The starting design is a nanobody set against an acylphosphatase from the PVC group of bacteria.

Target sequence: MKGHSKQHIRCIFHGRVQGVGFRYTTLHVAGRYDVAGHVRNMPDGTVELVAEGAPGEIEKFIAEVEKRMERYISHKTVERSNQIAGLEGFDIAF

Starting nanobody, numbered sequentially along the chain: QVQLQESGGGLVQPGGSLRLSCAASGSTLSNYDVGWYRQAPGKQRELVAAIGSLGITVYADSVKGRFTISRDNAKNTVYLQMNSLKPEDTAVYYCTADSNTEGRRYWGQGTQVTVSS

Folding the sequences together gives this model.
């Protein structure tokens, strides 16, 4: 029942990441992969990205987001977990 | 608080063009990320195009090369130029404005685009 083939990831992106199309870029990229979750601007100026899916899908998804937004990202922090929340769909959250 | 009004929809033949406008009142759009979504009957709403407050654009694969989003901050308006229209582009088109400072999204009421021979 709990997804031994699924992973839950939470990334916090730092840098000039708000107001530069980060969330819409992430939403577009998410449509190319089998991932669920959200992307959200945080009050501290960072961007939170939460994703669930197969580890390979998540890795490809995050890599593509980073490639497209590399000029705006200074660094990210990443938390990975096998504790699956059961997220469905991918969208911008507020 | 911002209010959004879409216009420019209509009936057009395949291969034709339309320009949608999203005019804002109550606040300036210069601080907003603006998106165009569309929803066809029986389908989920999908992102079509978006333009960030700093001018970076994003397009769905199905419309890239045919649609162009642009922003005119002096007119407080965002445009979606739609060329080479296809029947599958038929939908209600909605604009959105995402406020970074308020942490919320505003929606317009939508404008119908129908592409039919």
């Amino acid at each position: 029942m709990k997804g031994h083939s699924k992973q839950h990831i939470r990334c916090i992106f730092h840098g000039r990441v708000q107001g530069v199309g980060f969330r819409y870029t992430t939403l577009h990229v998410a449509g190319r992969y089998d991932v669920a979750g959200h992307v959200r601007n945080m009050p501290d100026g960072t961007v939170e990205l939460v994703a669930e899916g197969a580890p390979g899908e998540i890795e490809k998804f995050i890599a593509e987001v980073e490639k497209r937004m590399e000029r705006y990202i200074s660094h990210k922090t990443v938390e990975r977990s096998n504790q699956i929340a059961g997220l469905e769909g991918f969208d911008i959250a507020f | 608080q911002v209010q959004l009004q879409e216009s420019g929809g209509g009936l057009v033949q395949p291969g034709g063009s339309l320009r949608l406008s999203c005019a804002a009142s109550g606040s300036t759009l210069s601080n907003y990320d603006v998106g165009w979504y569309r929803q066809a009957p029986g389908k989920q709403r999908e992102l079509v195009a978006a333009i960030g407050s700093l001018g970076i654009t994003v397009y769905a694969d199905s419309v890239k090369g045919r649609f162009t989003i642009s922003r005119d901050n002096a007119k407080n308006t965002v445009y979606l130029q739609m060329n080479s229209l296809k029947p599958e582009d038929t939908a209600v088109y909605y604009c959105t404005a995402d406020s970074n400072t308020e942490g919320r999204r505003y929606w317009g009421q939508g404008t119908q685009v129908t592409v039919s021979s």

The nanobody gathers around the target's helical Y24, meeting it with framework residues Y37 and L47 and with all three CDR loops. CDR1 pairs D33 with the target's R23. CDR2 follows the target's G19 and V20 loop and reaches Y72 and H28, while CDR3 extends to the target's N41 and F94. Framework D61 adds a salt bridge to the target's R32. All structures and binding effects here come from a model's assessment of the interface, with nothing measured.

What does G103P do to a CDR3 glycine that only grazes the target's F94?

Prediction: Computed binding is essentially unchanged. Proline rests against the F94 ring, but the added contact brings no clear benefit, and the starting design remains the running best.

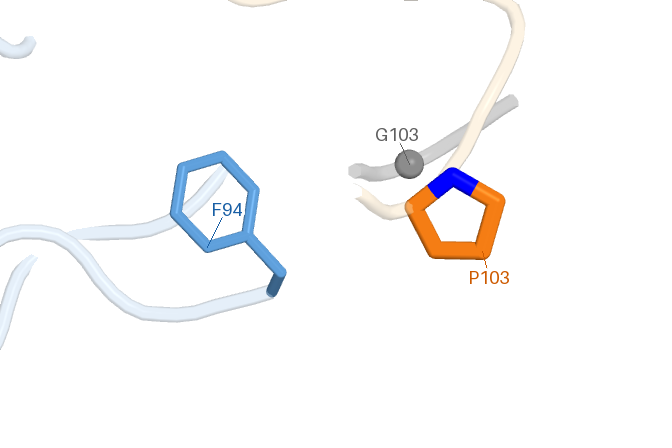
G103P beside the target's F94, with the old side chain in gray, the new one in orange and target residues in blue. Each close-up shows one of several predicted models, with close polar atoms joined by dashes; the description keeps to bonds found in a majority of the models.

Next door, R104 also just brushes the target's F94. How does R104K fare?

Prediction: It ranks about the same and is not kept. Lysine preserves both the positive charge and the faint contact, so this position probably has little to distinguish the two.

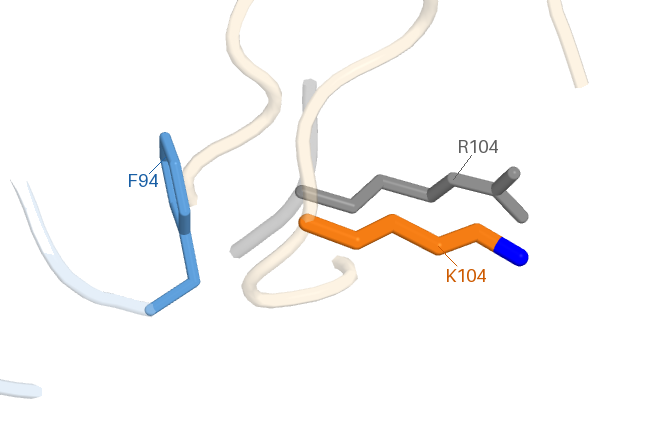
R104K near the target's F94.

In CDR2, I56 lies against the target's V20 and Y72. What happens with I56N?

Prediction: The substitution is expected to enhance affinity greatly, and it becomes the running best. Asparagine still touches V20 and now hydrogen bonds to Y72. An amide probably suits the tyrosine's hydroxyl better than a hydrocarbon does, even though neighboring binder residues lose hydrogen bonds to the target's G19 and H28.

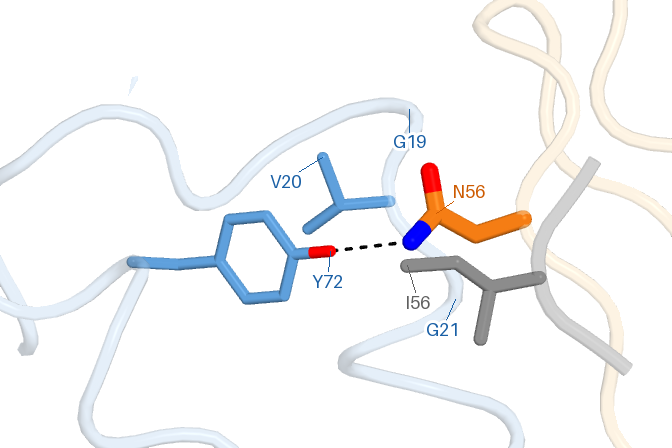
I56N with the target's G19, V20, G21 and Y72.

What about A50F+Y59E+T96M+R105Y? A50 sits against the target's Y24, Y59 skims H28 and T96 skims Y24. R105 hydrogen bonds to Y24 and touches F94, close to the like charge of R23.

Prediction: The variant ranks far worse and is dropped. The model cannot place it reliably, so there are no new contacts to read. Crowding around Y24 is plausible, but no single substitution can be blamed.

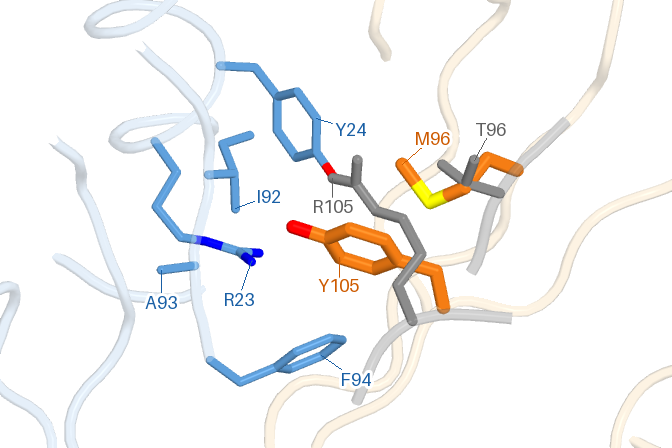
R105Y and T96M with the target's R23, Y24, I92 and F94.

G52 in CDR2 makes only slight contact with the target's G19. What does G52A change?

Prediction: Computed binding goes up, and G52A joins I56N in the running best. The new methyl group meets the target's V20, the binder's N56 gains a hydrogen bond to the V20 backbone, and V58 regains contact with the target's H28. Alanine likely fills a small gap beside the loop.

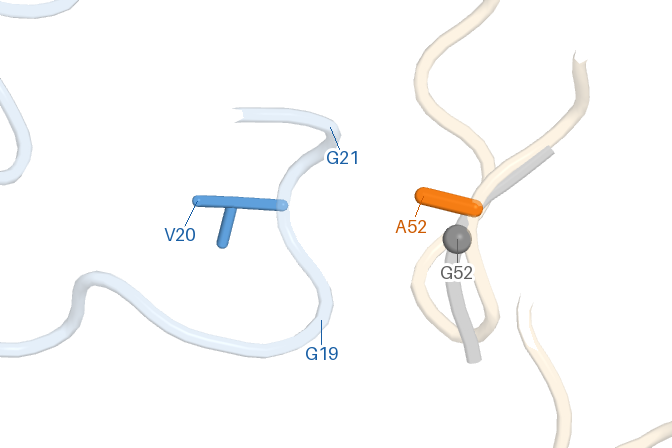
G52A beside the target's G19, V20 and G21.

G103 still only grazes the target's F94. How does G103V compare?

Prediction: Valine is expected to hurt and is left behind. It gets no better hold on F94, and the binder's N100 loses some contact with the target's N41. Its branching may sit awkwardly in the loop, though the contacts do not settle this.

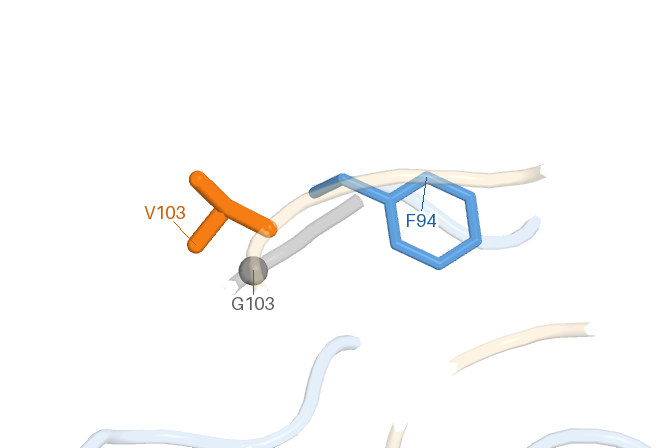
G103V near the target's F94.

D98 in CDR3 forms a salt bridge with the target's R23, hydrogen bonds to Y24 and touches F94. What follows from D98L?

Prediction: The design ranks worse, so aspartate stays. Leucine lies against the target's R23, Y24, I92 and F94, and the binder's S99 and N100 pick up hydrogen bonds to R23. In this setting, those gains apparently fail to repay the loss of aspartate's polar contacts and of the hydrogen bond from the binder's R105 to Y24.

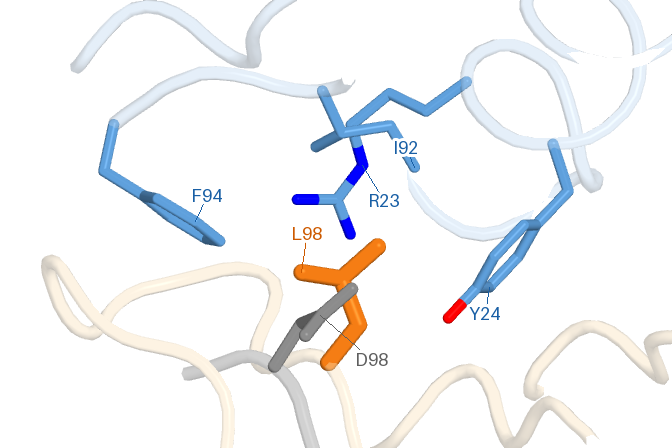
D98L among the target's R23, Y24, I92 and F94.

And D98K, replacing that same partner of the target's R23, Y24 and F94?

Prediction: Computed binding falls sharply, and the variant is discarded. No dependable binding geometry emerges. A likely reason is that lysine puts a positive charge beside R23, turning attraction into repulsion.

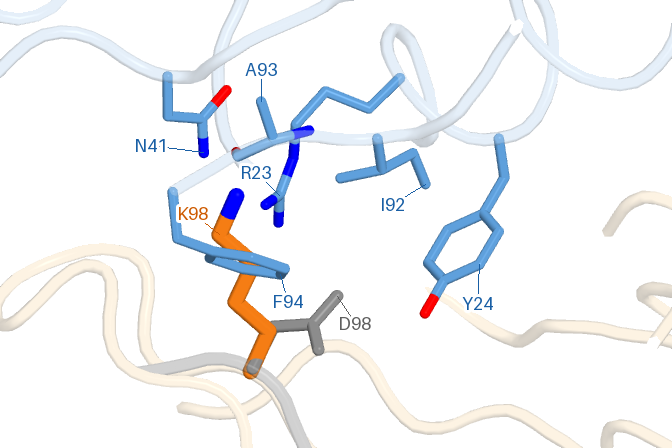
D98K laid onto the earlier design's pose, with the target's R23, Y24, N41 and F94.

V58 in CDR2 rests on the target's helix at Y24 and H28. What is the effect of V58F?

Prediction: It is expected to reduce affinity, and valine stays. Phenylalanine touches the target's Y24 and T25 but lets go of H28. The binder's Y37 loses Y24 and N56 loses its bond to the V20 backbone, suggesting that the ring shifts the surrounding fit.

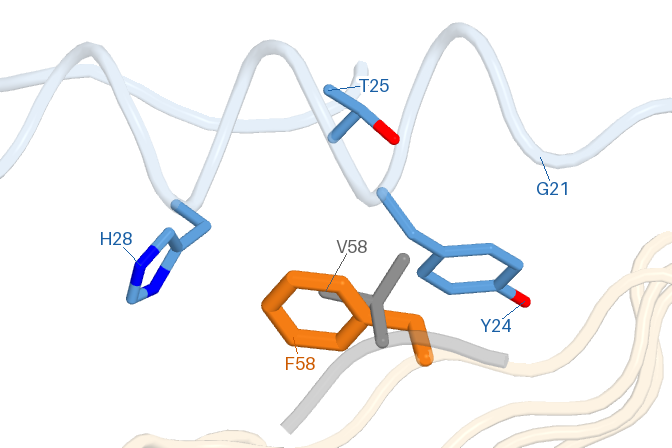
V58F with the target's G21, Y24, T25 and H28.

How does V58Y do in place of that valine against the target's Y24 and H28?

Prediction: This too ranks worse than the running best. Tyrosine keeps both contacts, but the binder's Y37 again loses Y24, and R105 loses its hydrogen bond there. The two rounds together suggest that an aromatic ring is too bulky here.

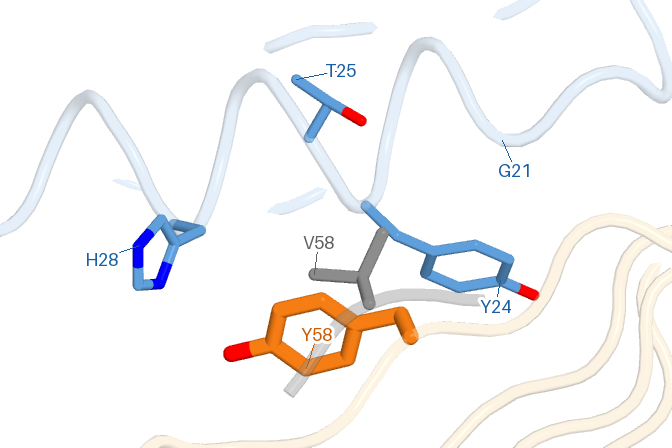
V58Y with the target's G21, Y24, T25 and H28.

What does G103E make of the glycine at the edge of the target's F94?

Prediction: The ranking hardly moves, and glycine is retained. Glutamate only brushes the target's P43 and F94, with no charged partner. The binder's T96 gains a hydrogen bond to the target's Y24, to no evident advantage.

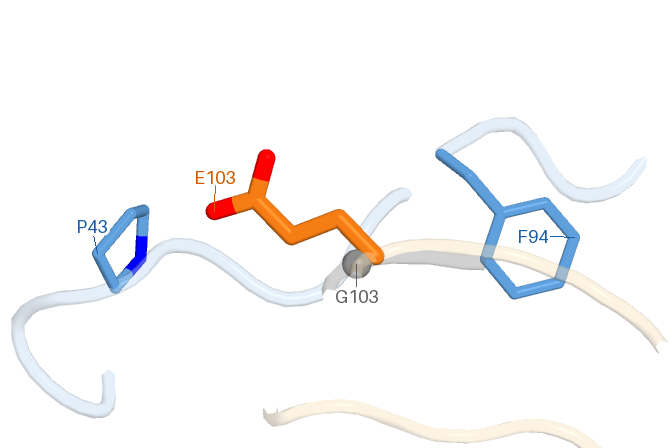
G103E near the target's P43 and F94.

What comes of Y59R+D98G+G103D+R105K? Y59 and G103 skim the target's H28 and F94 respectively. D98 pairs with R23, and both D98 and R105 hydrogen bond to Y24 and touch F94.

Prediction: The set is expected to hurt badly and is not carried forward. R59 and D103 remain marginal, G98 scarcely reaches R23, and K105 keeps only the F94 contact. Losing the salt bridge and the hydrogen bonds to Y24 is a plausible cause, though this round cannot separate the substitutions.

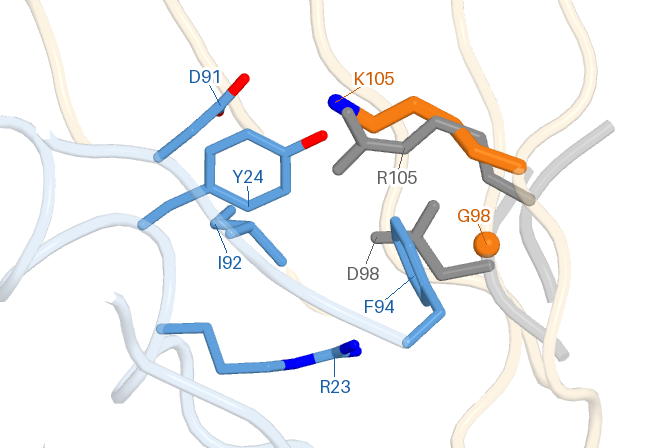
R105K and D98G with the target's R23, Y24, D91, I92 and F94.

How does D98P fare in place of the aspartate that engages the target's R23, Y24 and F94?

Prediction: It ranks far worse, leaving the running best intact. Proline touches Y24 and F94 and bonds to R23 through its backbone, while the binder's R105 finds a salt bridge with the target's D91. But the charge pair at 98 is gone and the binder's N100 lets go of the target's N41, perhaps because proline reshapes CDR3.

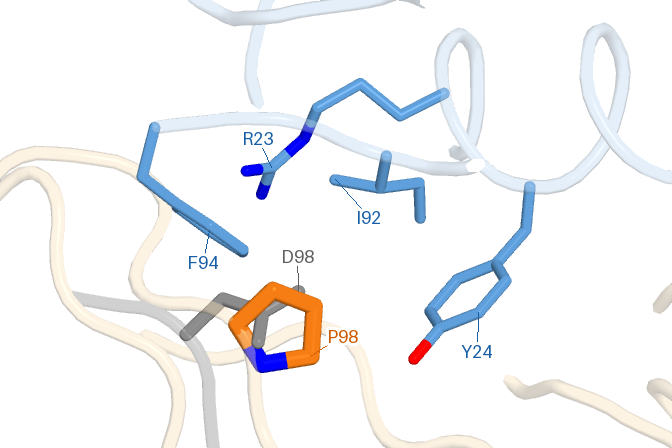
D98P among the target's R23, Y24, I92 and F94.

N100 in CDR3 sits against the target's N41 and hydrogen bonds to it. What happens with N100Y?

Prediction: Computed binding goes down, so asparagine stays. Tyrosine makes only glancing contact with the target's Q18, R23 and N41. The short amide probably matches this polar spot in a way the long ring cannot.

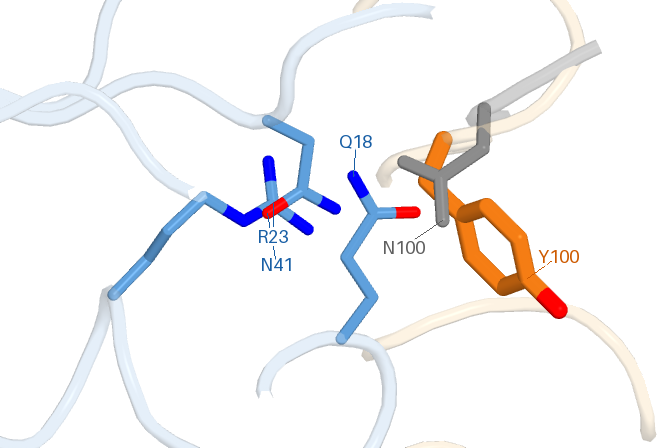
N100Y near the target's Q18, R23 and N41.

A50 lies directly against the target's Y24. What does A50W do?

Prediction: Tryptophan is expected to reduce affinity substantially and is rejected. It reaches the target's V20, G21 and Y24, but the binder's Y37 moves from Y24 to L27, L47 loses L27, and A52 loses V20. The ring seems to wedge the interface out of position, which would also fit the earlier variant containing A50F.

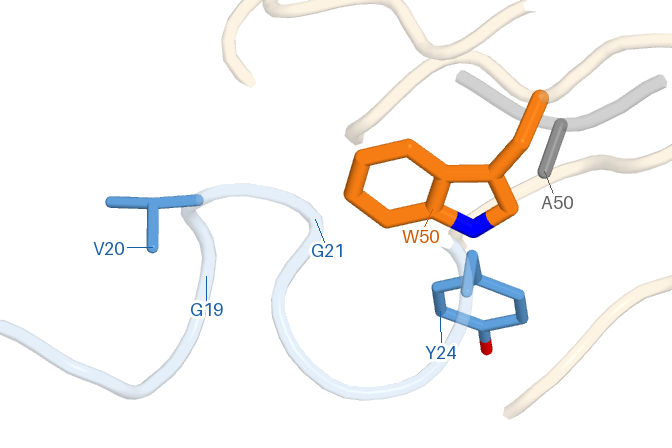
A50W with the target's G19, V20, G21 and Y24.

What about V34L+S53Q+D98L+G103P? V34, S53 and G103 lightly touch the target's Y24, G19 and F94 respectively, while D98 holds its salt bridge to R23 and its contacts with Y24 and F94.

Prediction: The combination is expected to help, and all four substitutions enter the running best. Q53 settles against G19, P103 against F94, and L98 among R23, Y24, I92 and F94, while L34 has no consistent target contact.

Alone, D98L ranked worse and G103P was neutral on an earlier design, so context appears to matter. The binder's R105 keeps its hydrogen bond to Y24 this time, and L98 and P103 may cooperate around F94. Still, V34L and S53Q were never tried alone, and no one substitution can take the credit.

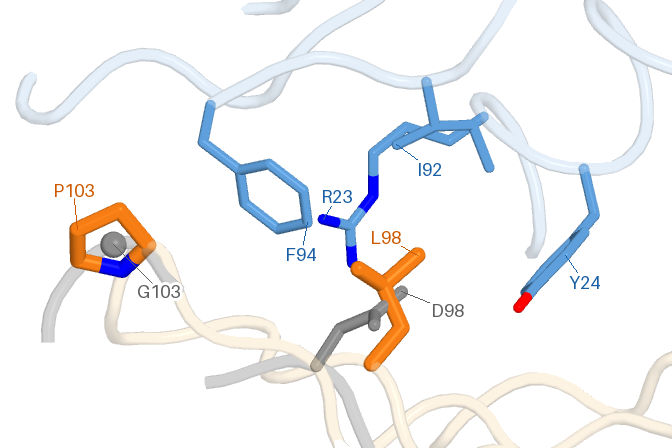
D98L and G103P with the target's R23, Y24, I92 and F94.

L98 now nestles among the target's R23, Y24, I92 and F94. What is the effect of L98E?

Prediction: Computed binding drops steeply, and leucine stays. Glutamate forms a salt bridge with R23 and a hydrogen bond to Y24, but gives up I92. The binder's S99 and N100 lose their bonds to R23, and R105 loses its bond to Y24 while pairing with the target's D91. Negative charge alone is evidently not enough, perhaps because this longer acid disturbs the neighboring hydrogen bonds.

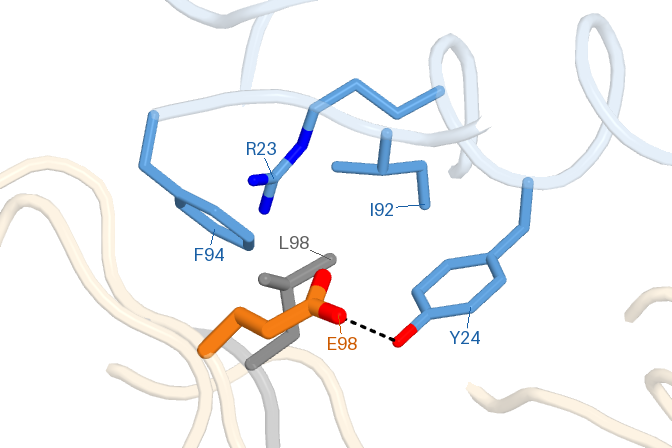
L98E among the target's R23, Y24, I92 and F94.

The best design overall carries V34L+G52A+S53Q+I56N+D98L+G103P. It ranks far better than the start, and the model is confident in its interface.

Final nanobody: QVQLQESGGGLVQPGGSLRLSCAASGSTLSNYDLGWYRQAPGKQRELVAAIAQLGNTVYADSVKGRFTISRDNAKNTVYLQMNSLKPEDTAVYYCTALSNTEPRRYWGQGTQVTVSS

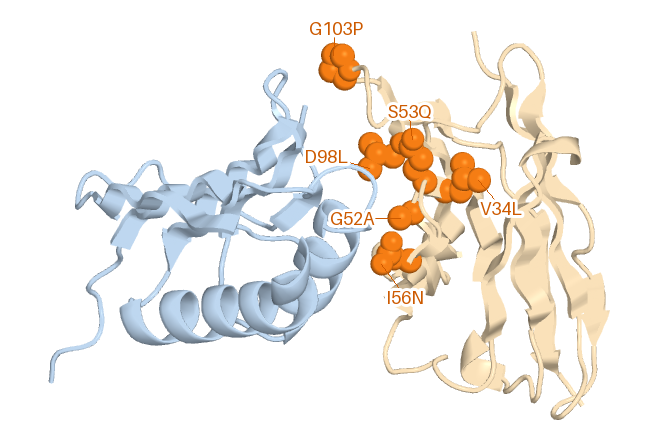
The whole final complex, with the target in pale blue, the binder in pale orange and side chains that differ from the start as orange spheres.

For this target, the predictions favor a close fit around Y24, supplied by the binder's D33, Y37, L47, A50, V58, L98 and R105. Positions 50 and 58 do best small and nonpolar. Along the target's G19 and V20 loop, they favor alanine at binder position 52 and asparagine at 56, whose amide reaches the target's Y72.

The favored design also pairs the binder's D33 and D61 with the target's R23 and R32, keeps a short amide at 100 for the target's N41, and covers F94 with L98, P103 and R105. Position 98 is selective: aspartate is preferred to leucine as a lone change, while leucine works in company with V34L, S53Q and G103P.

The predictions argue against aromatic rings at 50, 58 and 100, against lysine, proline or glutamate at 98, and against valine at 103. Above all, they disfavor added bulk that wins a local contact while pushing its neighbors off Y24.